Side-chain replacements in a minibinder against a Lar family protein

The target was a restriction alleviation protein of the Lar family, from Eubacteriales.

Target sequence: MSTAKELIEAFAKRQHEWHYPCPRCGRDVMDEEPARNAMSRRVNVQVCDDCGTLEAFEDMPGGFQAPLEVWAIMKYPPRWGMPLQLAFVGRDSWSRPVYECGGKYYVDTDPRADRAPSICTKQDNEFDGEPCDPLPPEVEVEFIPCRDTW

Starting binder sequence: SNLSEEERRIVFESVREFALDNPQFKVFARFMKLYQRTVQTAQERGVDVNDPELLEEVIEEVAEELSQ

Backbone model:
């Protein structure tokens, strides 16, 4: 049986493999540059800057600390090992196929039928945003209904 | 009347959640002023801080006052 601390520490070992939400608040506000995120005062994991600030407030006299058990990651753990379910939502202004999974946009930057997909996130999660973070090669994808190609 | 420790904890937690969506209160001095004024206002008006809608109304009113 794993404690909340053990589960969060396991996440911390893989935290930089992808752009995951803040494990404490669950919001998609983590900085791509790891040095710009905060380190939690509770457990050895990065949290967003806001959560680091709020933990500092909680530690002041008269403050109240949030237990690890109520952190967002305890409700919504990352989905390791399942294929990313990319649902087709249209083509951007450059005719690249755009997909959605969990409220996040992804784009195939090489949609030629005889080429492997080259999947990236969209900058600022905008439909016409520039491709930015490539999907790690070990992440499997499933295109729904199918891969849109040129 | 004065809020109990548990009631102050409830207020603190609600102000913390409010600050996540209201960046001007992510500064310690402003966060603490919002918290302390919310406690004071709830005591003066006899607000039931266990009612999340009533507490949220107080926090929003105090936050607007502090923004003027």
């Amino acid at each position: 049986m794993s404690t909340a601390k053990e589960l969060i520490e396991a996440f911390a070992k893989r935290q930089h493999e992808w752009h995951y939400p803040c494990p404490r608040c669950g919001r998609d506000v983590m900085d791509e540059e790891p040095a710009r995120n905060a380190m939690s005062r509770r457990v050895n994991v990065q949290v967003c800057d806001d959560c680091g600030t709020l933990e500092a407030f909680e530690d002041m006299p008269g403050g109240f600390q949030a237990p690890l058990e109520v952190w967002a990651i305890m409700k919504y753990p990352p989905r390791w090992g399942m294929p990313l379910q990319l649902a087709f939502v249209g083509r951007d202004s450059w005719s690249r196929p755009v997909y959605e999974c969990g409220g996040k946009y992804y784009v195939d930057t090489d949609p030629r039928a005889d080429r492997a997909p080259s999947i990236c996130t969209k900058q600022d999660n905008e439909f016409d945003g520039e491709p930015c973070d490539p999907l790690p090669p070990e992440v499997e994808v499933e295109f729904i209904p199918c891969r849109d190609t040129w | 009347s004065n809020l109990s420790e548990e009631e102050r904890r409830i207020v603190f937690e609600s102000v913390r959640e409010f600050a996540l969506d209201n960046p001007q209160f992510k500064v310690f001095a402003r966060f603490m002023k919002l918290y302390q004024r919310t406690v004071q206002t709830a005591q003066e008006r006899g607000v039931d801080v266990n009612d999340p809608e009533l507490l949220e109304e107080v926090i929003e009113e105090v936050a607007e006052e502090l923004s003027q």

All structures and binding outcomes described here were predicted by computation, and none was measured in an assay.

The first step, F12M, replaced a ring in the binder's first helix that lay against the target's Glu58, Gly63 and Phe64. Modeling suggested that the binder lost affinity, and Phe12 stayed. The variant could not be placed reliably on the target, perhaps because a flexible methionine lacks the flat face of a ring.

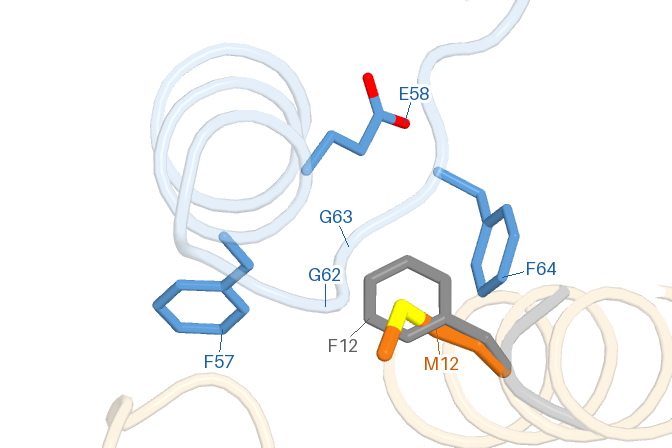
F12M overlaid on the earlier design's pose, with the old side chain gray, the new one orange, and target residues Phe57, Glu58, Gly62, Gly63 and Phe64 blue. Throughout, dashed lines are the polar contacts of just the one model drawn; only those that persist from model to model count as bonds in the text.

F25I changed a binder loop residue that only grazed the target's Phe57. It left predicted binding about as it was and was not kept. Isoleucine was just as peripheral, which probably explained the indifference, although the binder's Phe31 gained a contact with target Leu54.

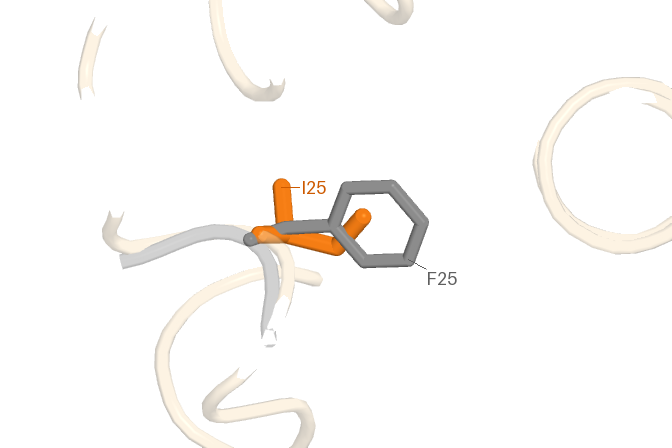
F25I in the binder, with no target residue near enough to be drawn.

R9L replaced a first-helix arginine that rested against the target's Phe64. It made the design bind worse in the model and was dropped. No dependable bound arrangement emerged, so there were no contacts to explain the loss.

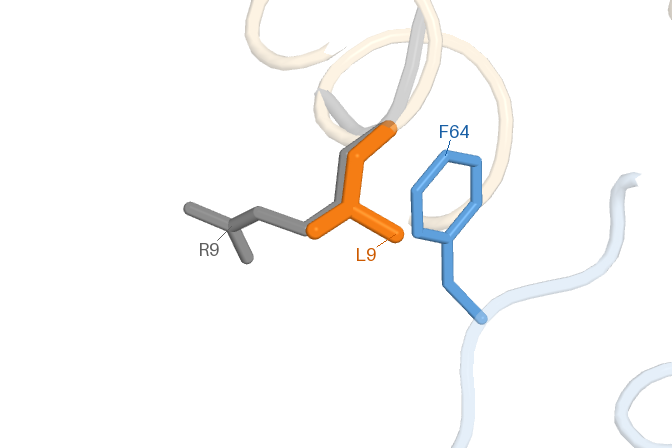
R9L overlaid on the earlier design's pose, beside target Phe64.

R9W put a large aromatic side chain in place of the same arginine next to target Phe64. This made for a worse predicted binder, and Arg9 stayed. The placement was again uncertain, and offering Phe64 another ring was apparently no substitute for arginine.

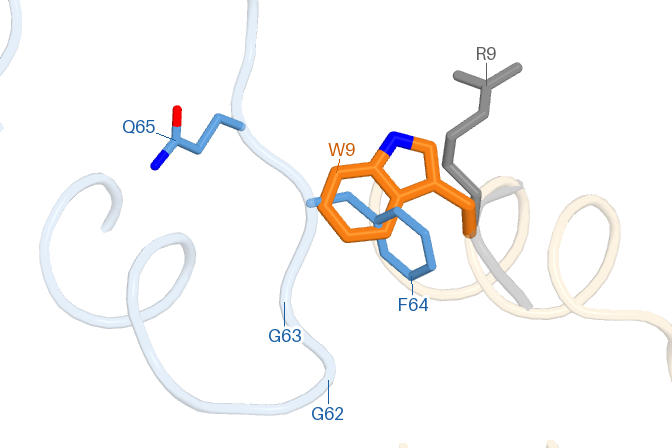
R9W overlaid on the earlier design's pose, near target Gly62, Gly63, Phe64 and Gln65.

K26L replaced a binder loop lysine that lay against the target's Asp50 and formed a salt bridge with it. Modeling suggested a large gain in affinity, and this became the best design so far. Leu26 still touched Asp50 and also reached target Leu54, while binder Arg16 met target Ala66 and binder Phe31 met Leu54. Covering the nonpolar Leu54 was probably worth more than the salt bridge, since surface charge pairs compete with water.

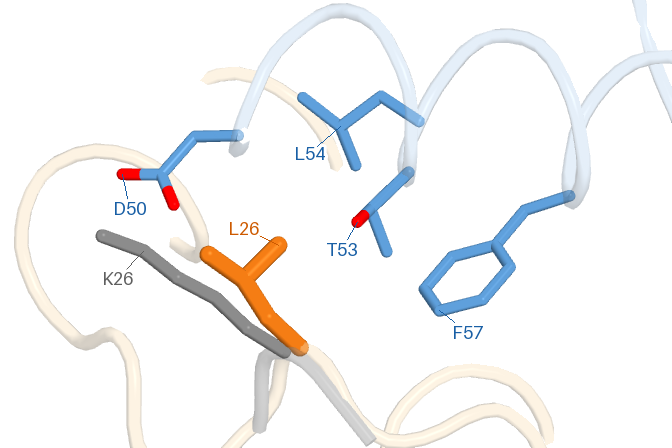
K26L with target Asp50, Thr53, Leu54 and Phe57.

On that background, E13L changed a first-helix glutamate that had no lasting contact with the target. The replacement strengthened predicted binding and was carried forward. Leu13 settled against target Ala66, a small nonpolar contact that plausibly supplied the gain. Its neighbors also shifted: binder Arg16 moved against target Arg24, giving up its packing with Glu58 and Ala66 and its hydrogen bond to the Phe64 backbone, and binder Glu17 formed a salt bridge with Arg24.

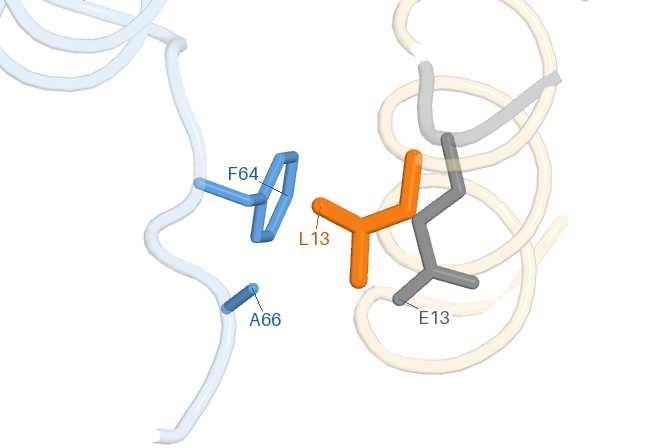
E13L with target Phe64 and Ala66.

L20Y enlarged a first-helix leucine that sat against the target's Leu54. The design was predicted to bind far worse, and Leu20 stayed. Tyrosine touched target Cys25, Arg27, Asp50, Cys51 and Leu54 and made a backbone hydrogen bond with Arg27, but binder Arg16 no longer packed against target Arg24, and Glu17 lost its salt bridge there. The bulky ring may have won its extra contacts by disturbing the fit nearby.

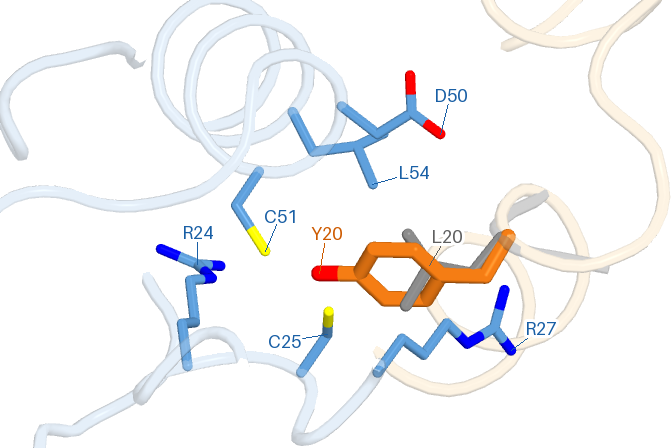
L20Y with target Arg24, Cys25, Arg27, Asp50, Cys51 and Leu54.

L13I exchanged the binder leucine touching target Ala66 for its isomer. This made for a far worse binder in the model and was set aside. Ile13 held no consistent contact, and the same two interactions with target Arg24 disappeared. Isoleucine branches close to the backbone and probably could not reach Ala66 as leucine did.

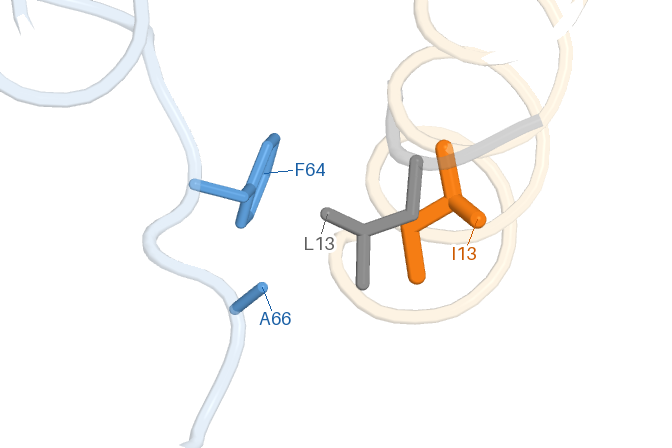
L13I with target Phe64 and Ala66.

R8Y replaced a first-helix arginine that, in the best design so far, leaned on the target's Phe64. Modeling suggested a loss of affinity, so Arg8 stayed. Tyrosine kept the Phe64 contact, while binder Arg16 shifted its packing from target Arg24 to Glu58. These changes did not clearly explain the result.

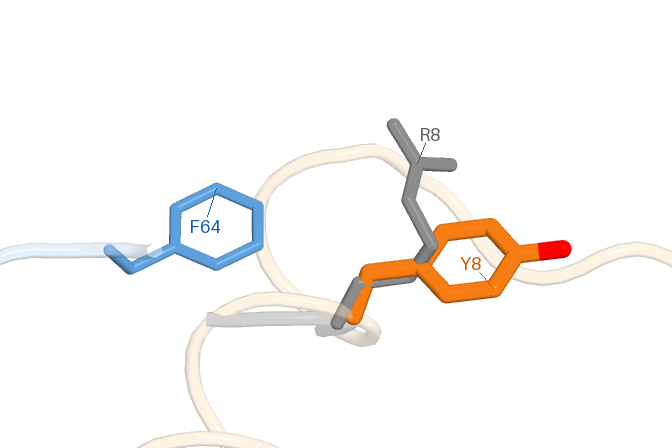
R8Y beside target Phe64.

F12I returned to the binder ring lying against target Glu58, Gly63 and Phe64. It greatly weakened predicted binding and was discarded. No reliable complex was obtained. As with methionine, a nonpolar side chain without a ring seemed insufficient here.

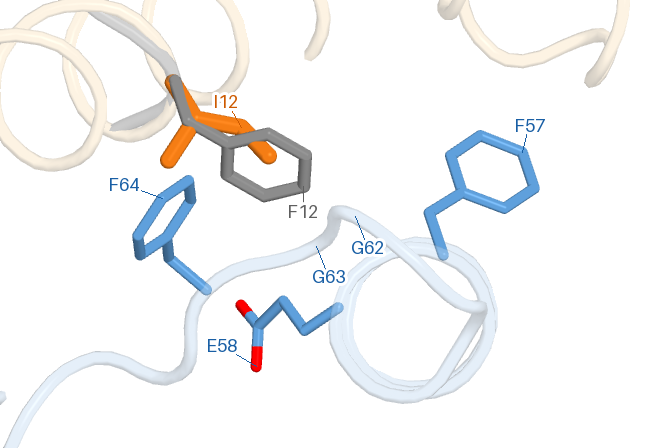
F12I overlaid on the earlier design's pose, near target Phe57, Glu58, Gly62, Gly63 and Phe64.

L26W enlarged the binder loop leucine that contacted target Asp50 and Leu54. It made the design bind far worse in the model, and Leu26 stayed. The binder's position on the target became uncertain. Tryptophan was probably too large for a site that accommodated leucine.

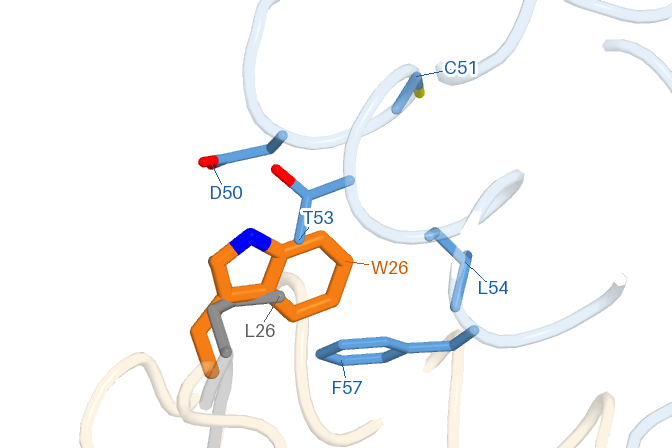
L26W with target Asp50, Cys51, Thr53, Leu54 and Phe57.

R9V put a short, branched side chain in place of the binder arginine beside target Phe64. The result was a far worse predicted binder, which was not kept. Valine still touched Phe64, but binder Glu5 lost its contact with that ring and Arg16 its packing against target Arg24. With leucine and tryptophan also disfavored, arginine's length or charge probably mattered, and valine's poor suitability for helices may have added to the cost.

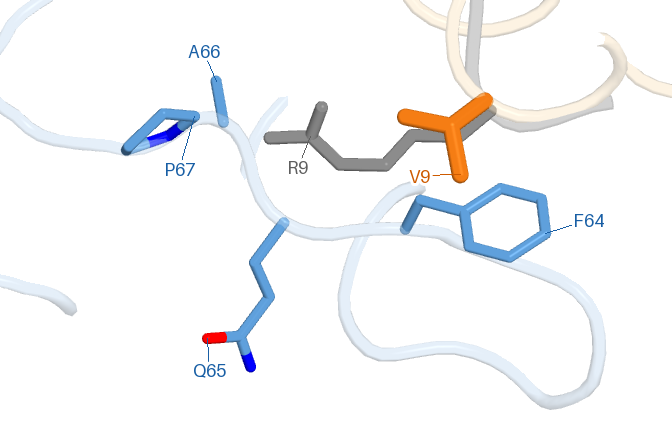
R9V with target Phe64, Gln65, Ala66 and Pro67.

R16E reversed the charge of a first-helix arginine that touched target Leu54, formed a salt bridge with Glu58 and lay against the similarly charged Arg24. Modeling suggested that the binder gained affinity, and this became the best design so far. Glu16 took over the salt bridge with Arg24 from binder Glu17 and touched both Leu54 and Glu58. Pairing with Arg24 apparently outweighed the new repulsion from Glu58.

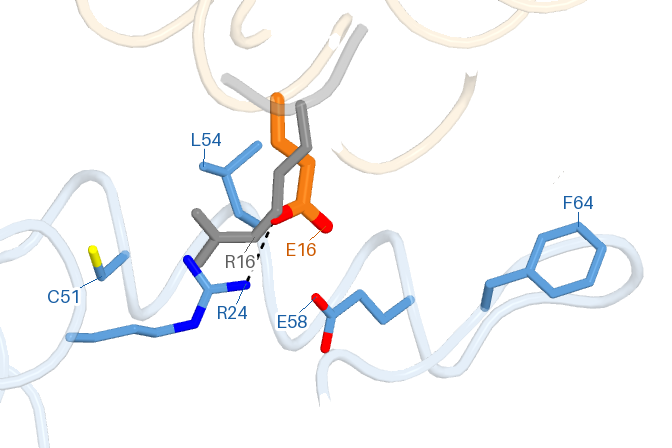
R16E with target Arg24, Cys51, Leu54, Glu58 and Phe64.

D21Q neutralized a first-helix aspartate that formed a salt bridge with the target's Arg27. Predicted binding was left about the same, and Asp21 was retained. Glutamine made no persistent contact, which suggested that this salt bridge contributed little.

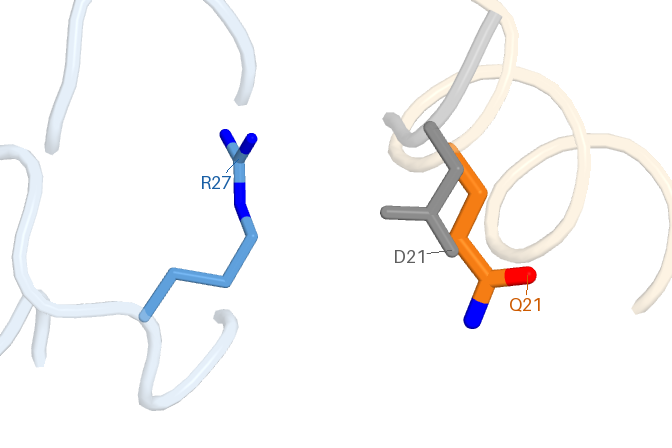
D21Q beside target Arg27.

F12H put a smaller, more polar ring at the binder position facing target Glu58, Gly63 and Phe64. The design was predicted to bind about as well, and Phe12 stayed. Histidine kept the Gly63 and Phe64 contacts but not the one with Glu58. Set beside methionine and isoleucine, which were tried on earlier backgrounds, this pointed to a flat aromatic ring as the useful feature.

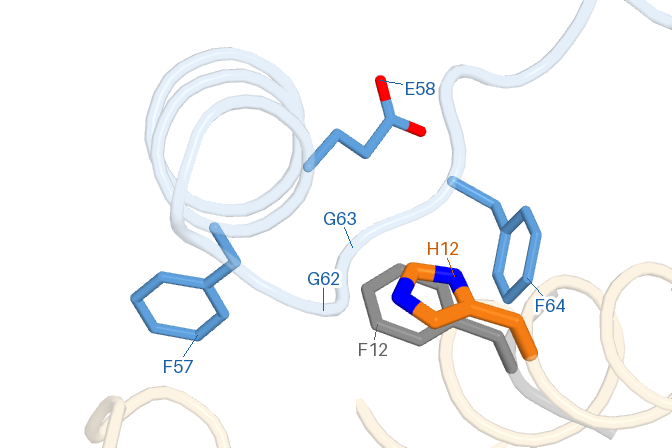
F12H with target Phe57, Glu58, Gly62, Gly63 and Phe64.

F31M replaced a ring in the binder's second helix that rested on target Leu54 and Phe57. It made for a worse binder in the model and was dropped. Methionine kept both contacts, while binder Phe12 reached target Phe57 and binder Phe28 reached target Thr53 and Ala56. The contacts did not explain the loss, though a rigid ring may have filled this patch better.

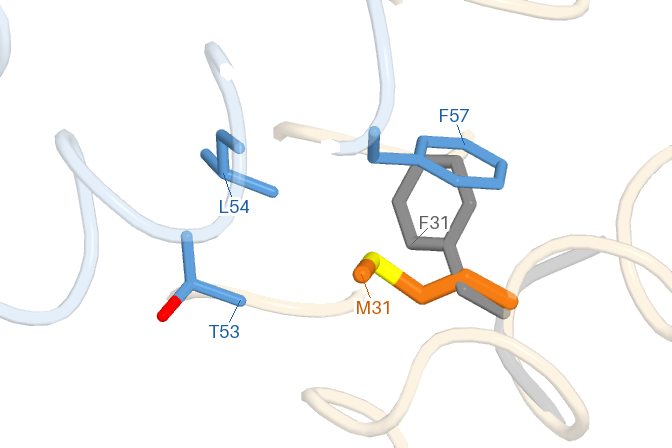
F31M with target Thr53, Leu54 and Phe57.

The best design overall carried E13L/R16E/K26L. It was predicted to bind far better than the start, with a confidently modeled interface.

Final binder sequence: SNLSEEERRIVFLSVEEFALDNPQFLVFARFMKLYQRTVQTAQERGVDVNDPELLEEVIEEVAEELSQ

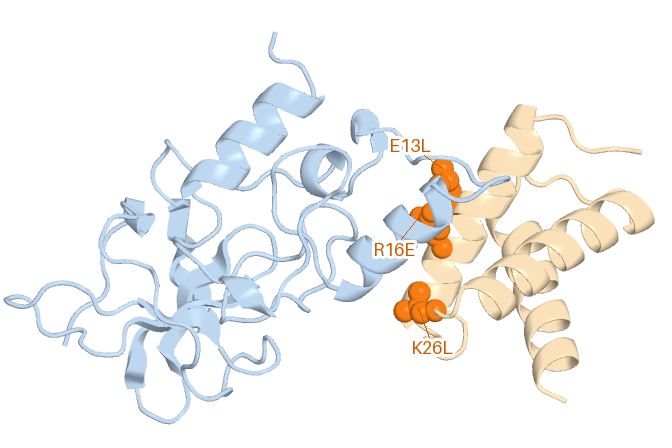
The whole final complex, with the target pale blue, the binder pale orange and the side chains that differ from the start as orange spheres.

The predictions favored a binder that covered the target's Leu54 and Phe57 with closely fitting nonpolar side chains: leucine at binder positions 20 and 26 and phenylalanine at 31. Binder Phe28 also lay against target Phe57 and Met60 but was never varied. Along the target loop holding Gly63, Phe64 and Ala66, they favored arginine at binder positions 8 and 9, phenylalanine or histidine at 12, and leucine at 13. Glutamate was preferred to arginine at 16, opposite target Arg24, whereas positions 21 and 25 each tolerated the one replacement tried.

The predictions argued against tyrosine at 8, bulky aromatics at 20 and 26, nonpolar replacements at 9, isoleucine at 13, and removal of the ring at 12 or 31. Side-chain shape appeared to matter more to this target than added hydrophobic bulk or extra contacts.